An arginine sits on a helix of our target, a STAS/SEC14 domain-containing protein from Marinovum. It offers a binder both a charged tip to pair with and a long stem to lean against, and our antibody Fv is modelled right over it.

Here is the target: MRYKFDVDHDRGLFLLRLDGRIGAQDMADLFQELAASPDRKPDQNVFCDLTGLERADLSFTQVMSLTRSRTGFYEQAKEVRVAILAPNDIGFGTARMYLALMQGFDGITADVFRDRAEAARFLAVAPETLRVP

And here is the starting antibody: VH: EVKLQESGAELVKPGASVKLSCKASGYTFTNYLMDWVKQRPGQGLEWIGNIFPRLGYTNYNEKFKNKATLTVDTSSSTAYMQLSSLTSDDSAVYYCARIPVGPGRKKEDLSDFWGQGTSVTVSS VL: DIVMTQSQKFMSTSVGDRVSITCKASQNVIGAVSWYQQKPGKSPKPLIYWASNRHTGVPDRFTGSRSGTDFTLTISNVQSEDLADYFCEQELDDPLTFGAGTKLELK

Backbone model:
């Protein structure tokens, strides 16, 4: 299992977990699946959990290219918060690069956290809410 | 309005060096990659490399690693490419191109933008 | 290096026709393929990014599609101003690489 996601409709929260070894194809597959999902909306806050990530095989070029593929979705965001939980260094640098790209979208405020409680405060939810099936 | 203004045509001798410039305006220079591309007459396009001005990171096509040096001056929003040890094979048009990675608020920020190109001619 | 092959160097067409220009990647590039139009003496004009997304201002008659490593630029209802060179480019892995181009000409 490389990724899992769910939507908390009551809180307007998209929950994503990346596990194991993640490369560009895995992210492209995820984005294609989300584009086909009626539940994924651009106004949802985002929690992305990297706790189970063992390796991020994403070059700078690949992160840029993948972000470009999502431009139309991200530009629809209004007052959206994105929290990425990266308790260790695996994926942390890739997450920070992705967040720098998100700064170009006025409707998105994004950050990366080492601590789940801090991510929960950023998203204005209880830490128990930040669970991905 | 996004604009990339490349420097003027160059006529140079073999063995010399030349430094081409690409002045950007109309967008946040440090937030976008600047790519450089070579086109010889009757031939296709070759990617030389790119630079991310915010971080100063460069990526080069191995073919050009010892030929081209990419730099930026963020205070003037200008990208530079120096070509060294020129030969007739270096005679080409050289483009700078901004590739959008995350849109700004304006419509123009969503589009790729290419400069008009700089012609370099190496003659004996 | 990923090779982007445009097997036809020239294609002849007539105004009003539908044409398809193909590009094959030598390995999986996912969908990270762009298409460019270039006229003599001009810089390349971007048409399509990530296989099927039109750039702002590009007419609806230009469409891009993907089947595996095969990428296609289709021009419906060809206009005289569409007569140009067309290049694909993969943007997944360094070095970024271009196809050799396909020149679209009048019959």
């Amino acid at each position: 299992m490389r990724y899992k996601f769910d939507v908390d409709h009551d809180r307007g929260l998209f929950l994503l977990r990346l596990d194991g070894r993640i490369g560009a194809q895995d992210m492209a597959d995820l984005f294609q699946e989300l584009a086909a999902s009626p539940d994924r909306k651009p106004d949802q806050n985002v929690f992305c959990d990297l706790t189970g990530l063992e390796r991020a095989d994403l070059s700078f070029t690949q992160v840029m290219s993948l972000t470009r593929s999502r431009t139309g979705f991200y530009e629809q965001a209004k007052e959206v918060r994105v929290a990425i939980l990266a308790p260790n260094d695996i994926g942390f640098g890739t997450a920070r690069m992705y967040l720098a790209l998100m700064q170009g979208f006025d409707g998105i405020t994004a950050d990366v956290f080492r601590d789940r409680a801090e991510a929960a405060r950023f998203l204005a939810v209880a830490p128990e809410t930040l669970r991905v099936p | 309005e996004v604009k990339l203004q490349e420097s003027g045509a160059e006529l140079v001798k073999p063995g010399a060096s030349v430094k081409l410039s690409c002045k950007a305006s109309g967008y946040t220079f440090t937030n976008y990659l600047m790519d450089w591309v070579k086109q010889r007459p009757g031939q296709g396009l070759e990617w030389i490399g790119n630079i991310f001005p915010r971080l100063g990171y460069t990526n080069y096509n191995e073919k050009f690693k010892n030929k081209a040096t990419l730099t930026v001056d963020t205070s003037s929003s200008t990208a530079y490419m120096q070509l060294s040890s020129l030969t007739s094979d270096d005679s080409a048009v050289y483009y700078c191109a901004r590739i959008p990675v995350g849109p700004g608020r304006k419509k123009e920020d969503l589009s790729d933008f290419w400069g008009q190109g700089t012609s370099v001619t190496v003659s004996s | 290096d990923i090779v982007m092959t445009q097997s036809q160097k020239f294609m002849s067409t007539s105004v009003g026709d539908r044409v398809s220009i193909t590009c094959k990647a030598s390995q999986n590039v996912i969908g990270a393929v762009s298409w460019y139009q270039q006229k003599p003496g001009k810089s390349p004009k971007p048409l399509i990014y990530w296989a099927s997304n039109r750039h702002t201002g590009v007419p609806d008659r230009f469409t891009g599609s993907r089947s595996g490593t095969d990428f296609t630029l289709t021009i419906s209802n060809v206009q005289s101003e569409d007569l140009a060179d067309y290049f694909c480019e993969q943007e997944l892995d360094d070095p970024l690489t271009f196809g050799a181009g396909t020149k679209l000409e009048l019959k």

Every structure and outcome here is computed, so our verdicts rest on predicted interfaces rather than measured affinities. H: and L: mark the antibody's heavy and light chains, target residues have no prefix, and numbering runs sequentially along each chain.

Our arginine is R68. At the start, it forms salt bridges with H:D112 and L:E91 and rests against L:Y49. Nearby, the heavy chain covers hydrophobic F60, M64 and L101.

We begin with L:L92R + L:L96F, in CDR-L3. The first leucine lies against Q62, and the second grazes T61. The pair is expected to weaken binding greatly. No reliable pose emerges, so we can neither inspect new contacts nor divide the blame.

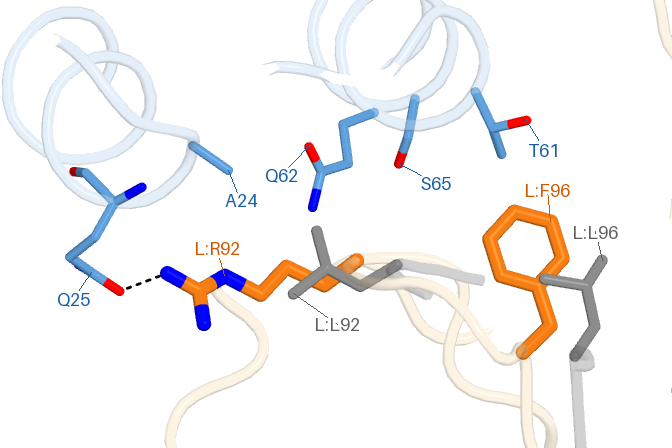
Here is L:L92R + L:L96F near T61, Q62 and S65, with old side chains gray, new ones orange and target residues blue. Each close-up shows one of several predicted models, with close polar atoms joined by dashes; some don't hold up in repeat predictions, and the text doesn't count them.

Next, two changes are made to the starting binder: H:L33F + L:L96A. H:L33, in CDR-H1, touches M64, while L:L96 hardly reaches T61. The predicted outcome for binding is a steep decline. This candidate cannot be placed with confidence, which leaves the cause open.

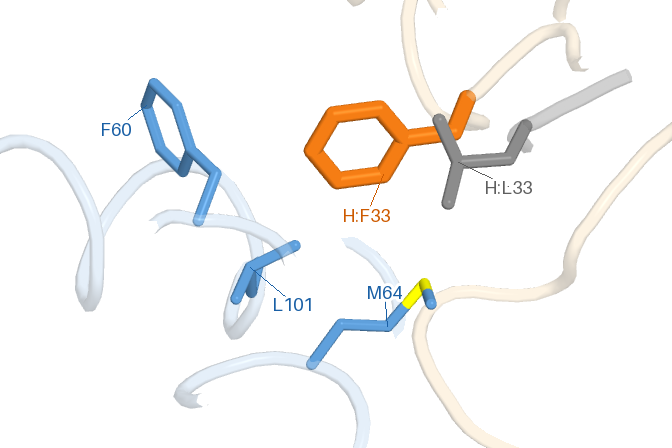
H:L33F is shown with F60, M64 and L101.

Now consider L:Y49R, which replaces the framework tyrosine resting on R68. Set against the best design so far, this candidate is a weaker predicted binder. The new arginine brings its positive charge close to R68, so repulsion is the likely reason. The pose shifts, and although hydrogen bonds form elsewhere, the H:D112 salt bridge is lost.

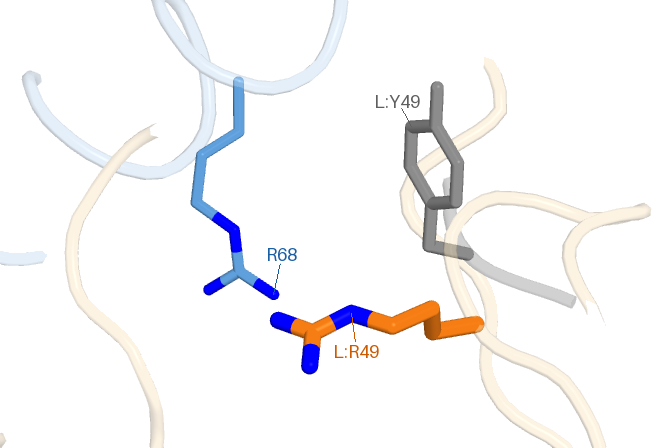
L:Y49R appears beside R68.

H:R105K + H:D112N alters two CDR-H3 residues that form salt bridges, with D106 and R68 respectively. We expect it to weaken binding sharply. There is no trustworthy pose to read. Lysine keeps its charge while asparagine is neutral, making the R68 bridge a suspect, but either change could be responsible.

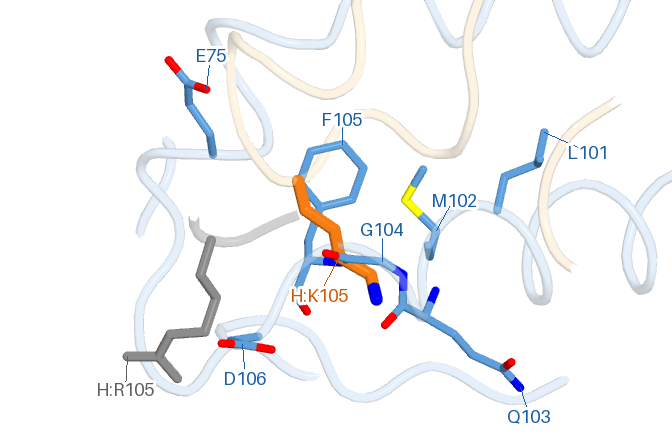
H:R105K is laid onto the earlier design's pose, near F105 and D106.

A single change is made to the binder: L:L92G, removing the side chain that lies against Q62. The computed outcome is a decline in binding. Glycine only skims T61, Q62 and S65, while L:W50 loses L66 and L:E91 loses its backbone hydrogen bond to S65. The leucine's bulk probably helps seat its neighbours.

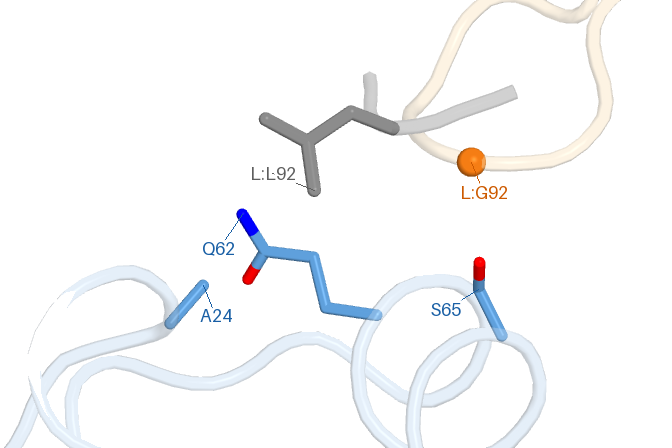
L:L92G is shown with A24, Q62 and S65.

In H:L110M + H:D112S, we exchange a leucine touching E75 and the aspartate paired with R68. Compared with the best design so far, this candidate is modelled as a weaker binder. The pose moves, and methionine reaches R68 and T71, but serine finds no lasting partner. Both candidates lacking H:D112 have lost ground, suggesting that its charge matters, though neither isolates it.

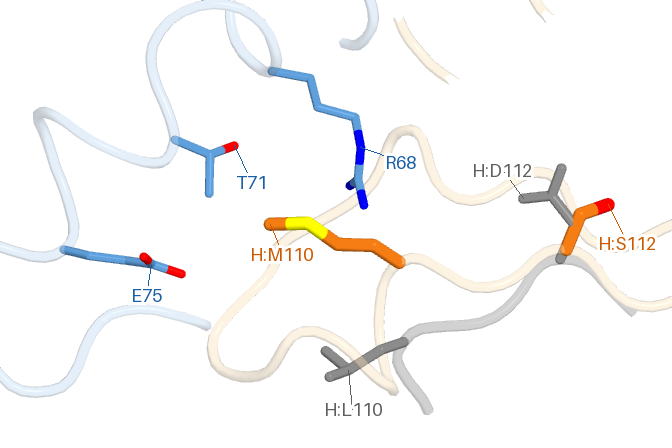
H:L110M + H:D112S appears with R68, T71 and E75, the old binder laid onto the new pose.

H:L33D + L:E91D puts an acid in place of the leucine on M64 and shortens the glutamate that pairs with R68 and hydrogen-bonds through its backbone to S65. This is expected to weaken binding severely. With no dependable pose, we can only speculate: a carboxylate may be costly to bury beside methionine, or the shorter acid may miss R68.

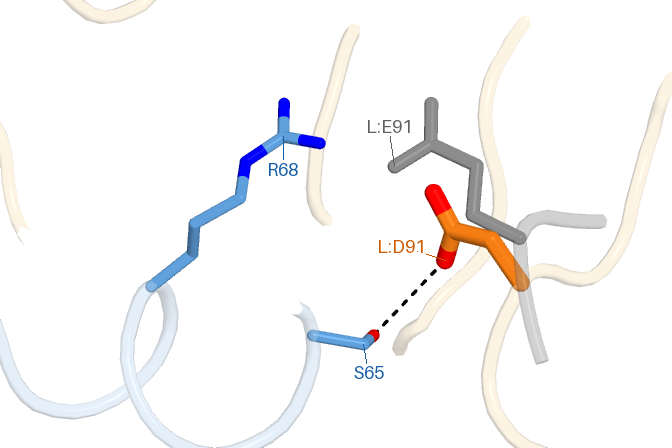
L:E91D is shown beside S65 and R68.

Another change is made to the starting binder: H:P103G, at a CDR-H3 proline that leans on F105. The predicted outcome for binding is an improvement. The glycine forms a backbone-to-backbone hydrogen bond with the target's G104. Unlike proline, glycine is flexible and has an amide hydrogen, which plausibly lets the two main chains meet. We carry this change forward.

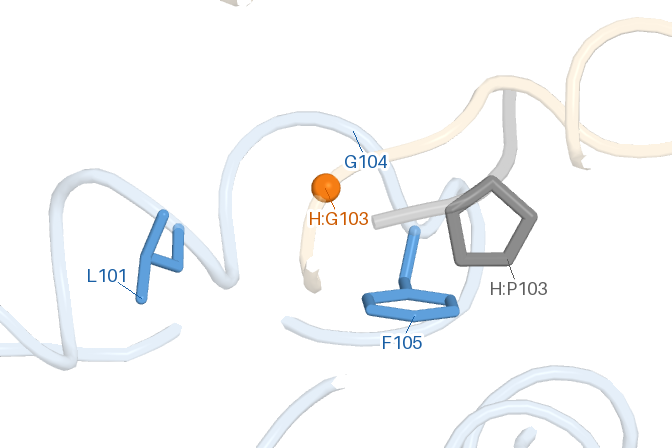
H:P103G appears with L101, G104 and F105, the old binder laid onto the new pose.

On that background comes H:G104A + L:L92A. The glycine brushes the target's own G104, and the leucine still lies against Q62. Beside the best design so far, this candidate is a far weaker predicted binder. H:A104 remains marginal, L:A92 trades packing for a backbone hydrogen bond to Q62, and H:R54 stops packing against Q103. Lost leucine bulk would fit our earlier result, though restricting the heavy-chain loop may also cost something.

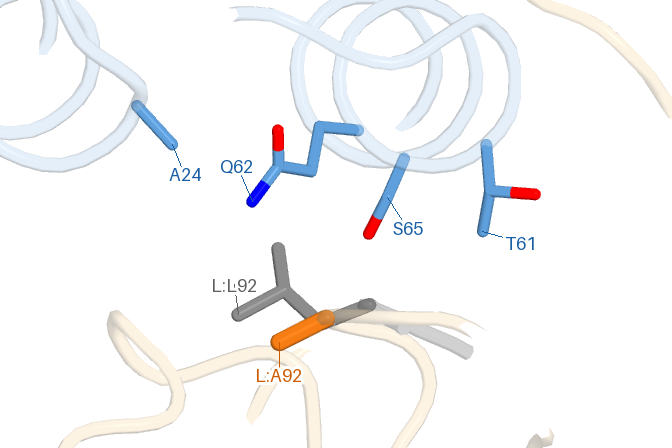
L:L92A is shown with T61, Q62 and S65.

What about H:Y57Q + H:R105Y? The CDR-H2 tyrosine sits against F60, and the arginine by now scarcely reaches D106. The pair is expected to leave binding about as it is. Glutamine keeps the F60 contact, the new tyrosine meets T71, and L:W50 gains hydrogen bonds to S65. Both positions may be tolerant, or the effects may cancel. We keep neither change.

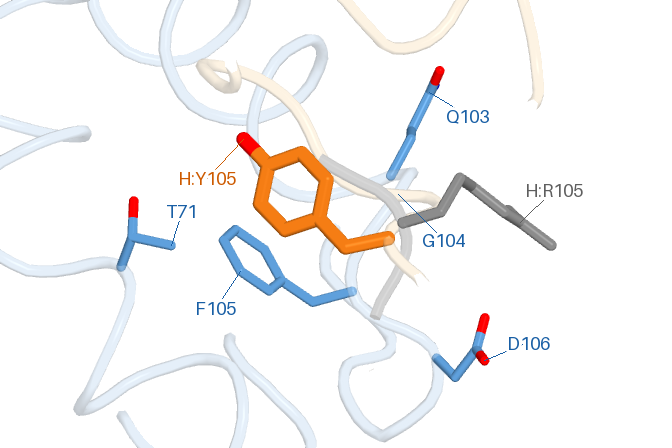
H:R105Y appears with T71, F105 and D106.

Two enlargements are made to the binder: H:V101Y + L:A32L. The valine contacts M64, and the alanine just grazes S65. The computed outcome for binding is a large decline. Tyrosine now spans M64 and L101, and leucine reaches S65 and S69, but L:I30 loses A24 and Q25, and L:Y49 loses R68. The added bulk seems to buy local contacts by prying away established ones.

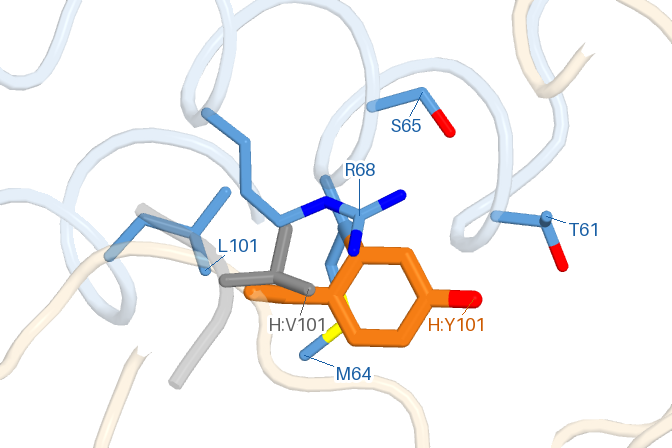
H:V101Y is shown with M64, R68 and L101.

Now take H:L55I + L:E91N. The leucine touches A100, and the glutamate engages both S65 and R68. Set against the best design so far, this candidate is predicted to bind more strongly. Isoleucine only brushes F60 and A100. Asparagine keeps the backbone bond to S65 and gives up the salt bridge, while H:P100 settles against R68. Perhaps R68 needs no second acid with H:D112 present, though we cannot separate the two changes. Both go forward.

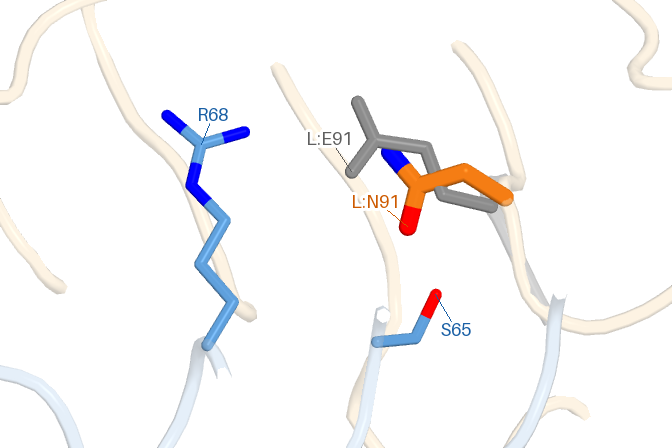
L:E91N appears beside S65 and R68.

L:Y49V returns us to the tyrosine lying against R68. It is expected to weaken binding. Valine hardly reaches the arginine, and a new hydrogen bond from L:N91 to S65 apparently cannot compensate. Since both a charged and a small neutral replacement fare worse, the broad aromatic ring is probably what suits R68.

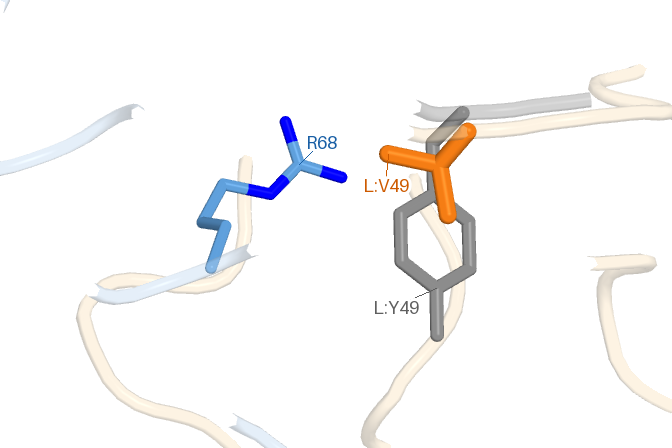
L:Y49V is shown with R68.

A double change is made to the binder: L:W50F + L:N91Q. The CDR-L2 tryptophan covers S65, L66 and S69, and the asparagine's backbone bonds to S65. The modelled outcome for binding is a decline. Glutamine preserves that bond, but phenylalanine no longer reaches L66. The smaller ring is a plausible cause, although glutamine may contribute.

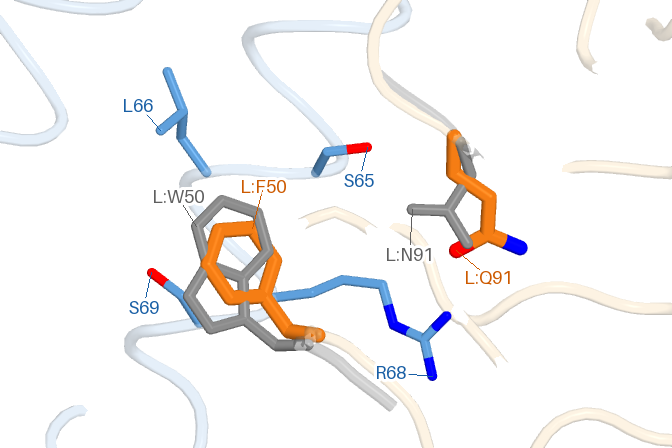
L:W50F + L:N91Q appears with S65, L66, R68 and S69.

In H:L33R + L:H55Q, we replace the leucine on M64 and a histidine at the fringe of R68. Against the best design so far, this candidate is a stronger predicted binder. Arginine still lies against M64, presumably using its hydrocarbon stem, and glutamine stays peripheral. L:D94 gains packing with T61, while H:R54 loses a hydrogen bond to Q103. These contacts do not clearly explain the gain. We keep both changes.

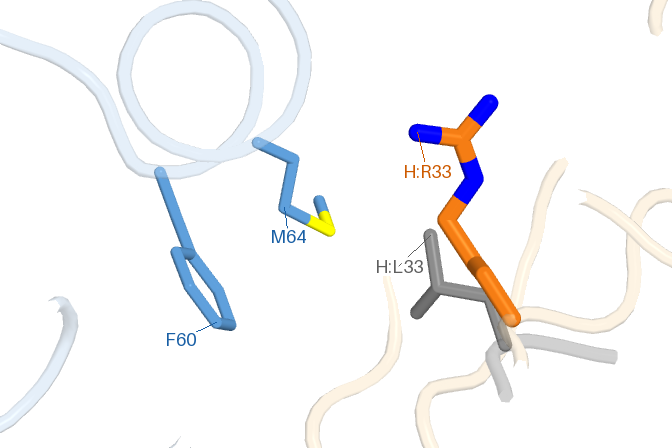
H:L33R is shown with F60 and M64.

The best design overall therefore carries H:L33R + H:L55I + H:P103G + L:H55Q + L:E91N. Its interface is modelled with confidence, and it is predicted to bind far better than the start.

Here is its sequence: VH: EVKLQESGAELVKPGASVKLSCKASGYTFTNYRMDWVKQRPGQGLEWIGNIFPRIGYTNYNEKFKNKATLTVDTSSSTAYMQLSSLTSDDSAVYYCARIPVGGGRKKEDLSDFWGQGTSVTVSS VL: DIVMTQSQKFMSTSVGDRVSITCKASQNVIGAVSWYQQKPGKSPKPLIYWASNRQTGVPDRFTGSRSGTDFTLTISNVQSEDLADYFCEQNLDDPLTFGAGTKLELK

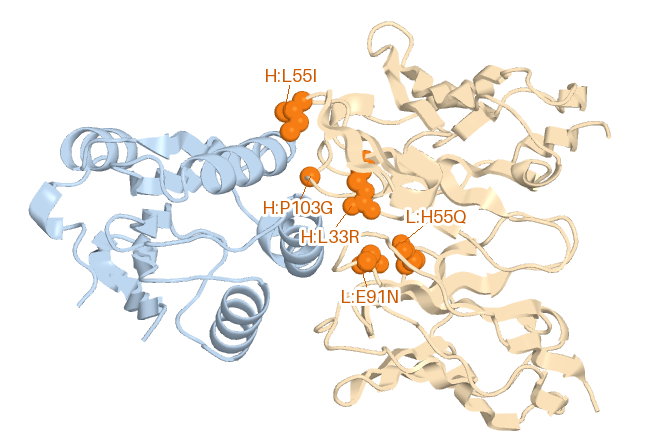
The whole final complex has the target in pale blue, the binder in pale orange and the changed side chains as orange spheres.

So what does this target want? Around R68, the predictions favor an aromatic ring at L:49 and probably an acid at H:112, while L:91 can be a neutral asparagine that keeps its backbone bond to S65. Along the same helix, they favor leucine at L:92 against Q62 and, less certainly, tryptophan at L:50. L:D93, L:D94 and H:N59 supply hydrogen bonds to Q62 and T61, and L:N28 and L:I30 hold the region around Q25, though no candidate changes these five.

On the hydrophobic patch, the favored design covers F60 and L101 with H:F52, and M64 with compact H:V101 and long H:R33. Next door, the predictions prefer glycine to proline at H:103. They disfavor a positive charge at L:49, small side chains at L:49 or L:92, and enlarging H:101 and L:32 together, where new contacts come at the expense of existing ones.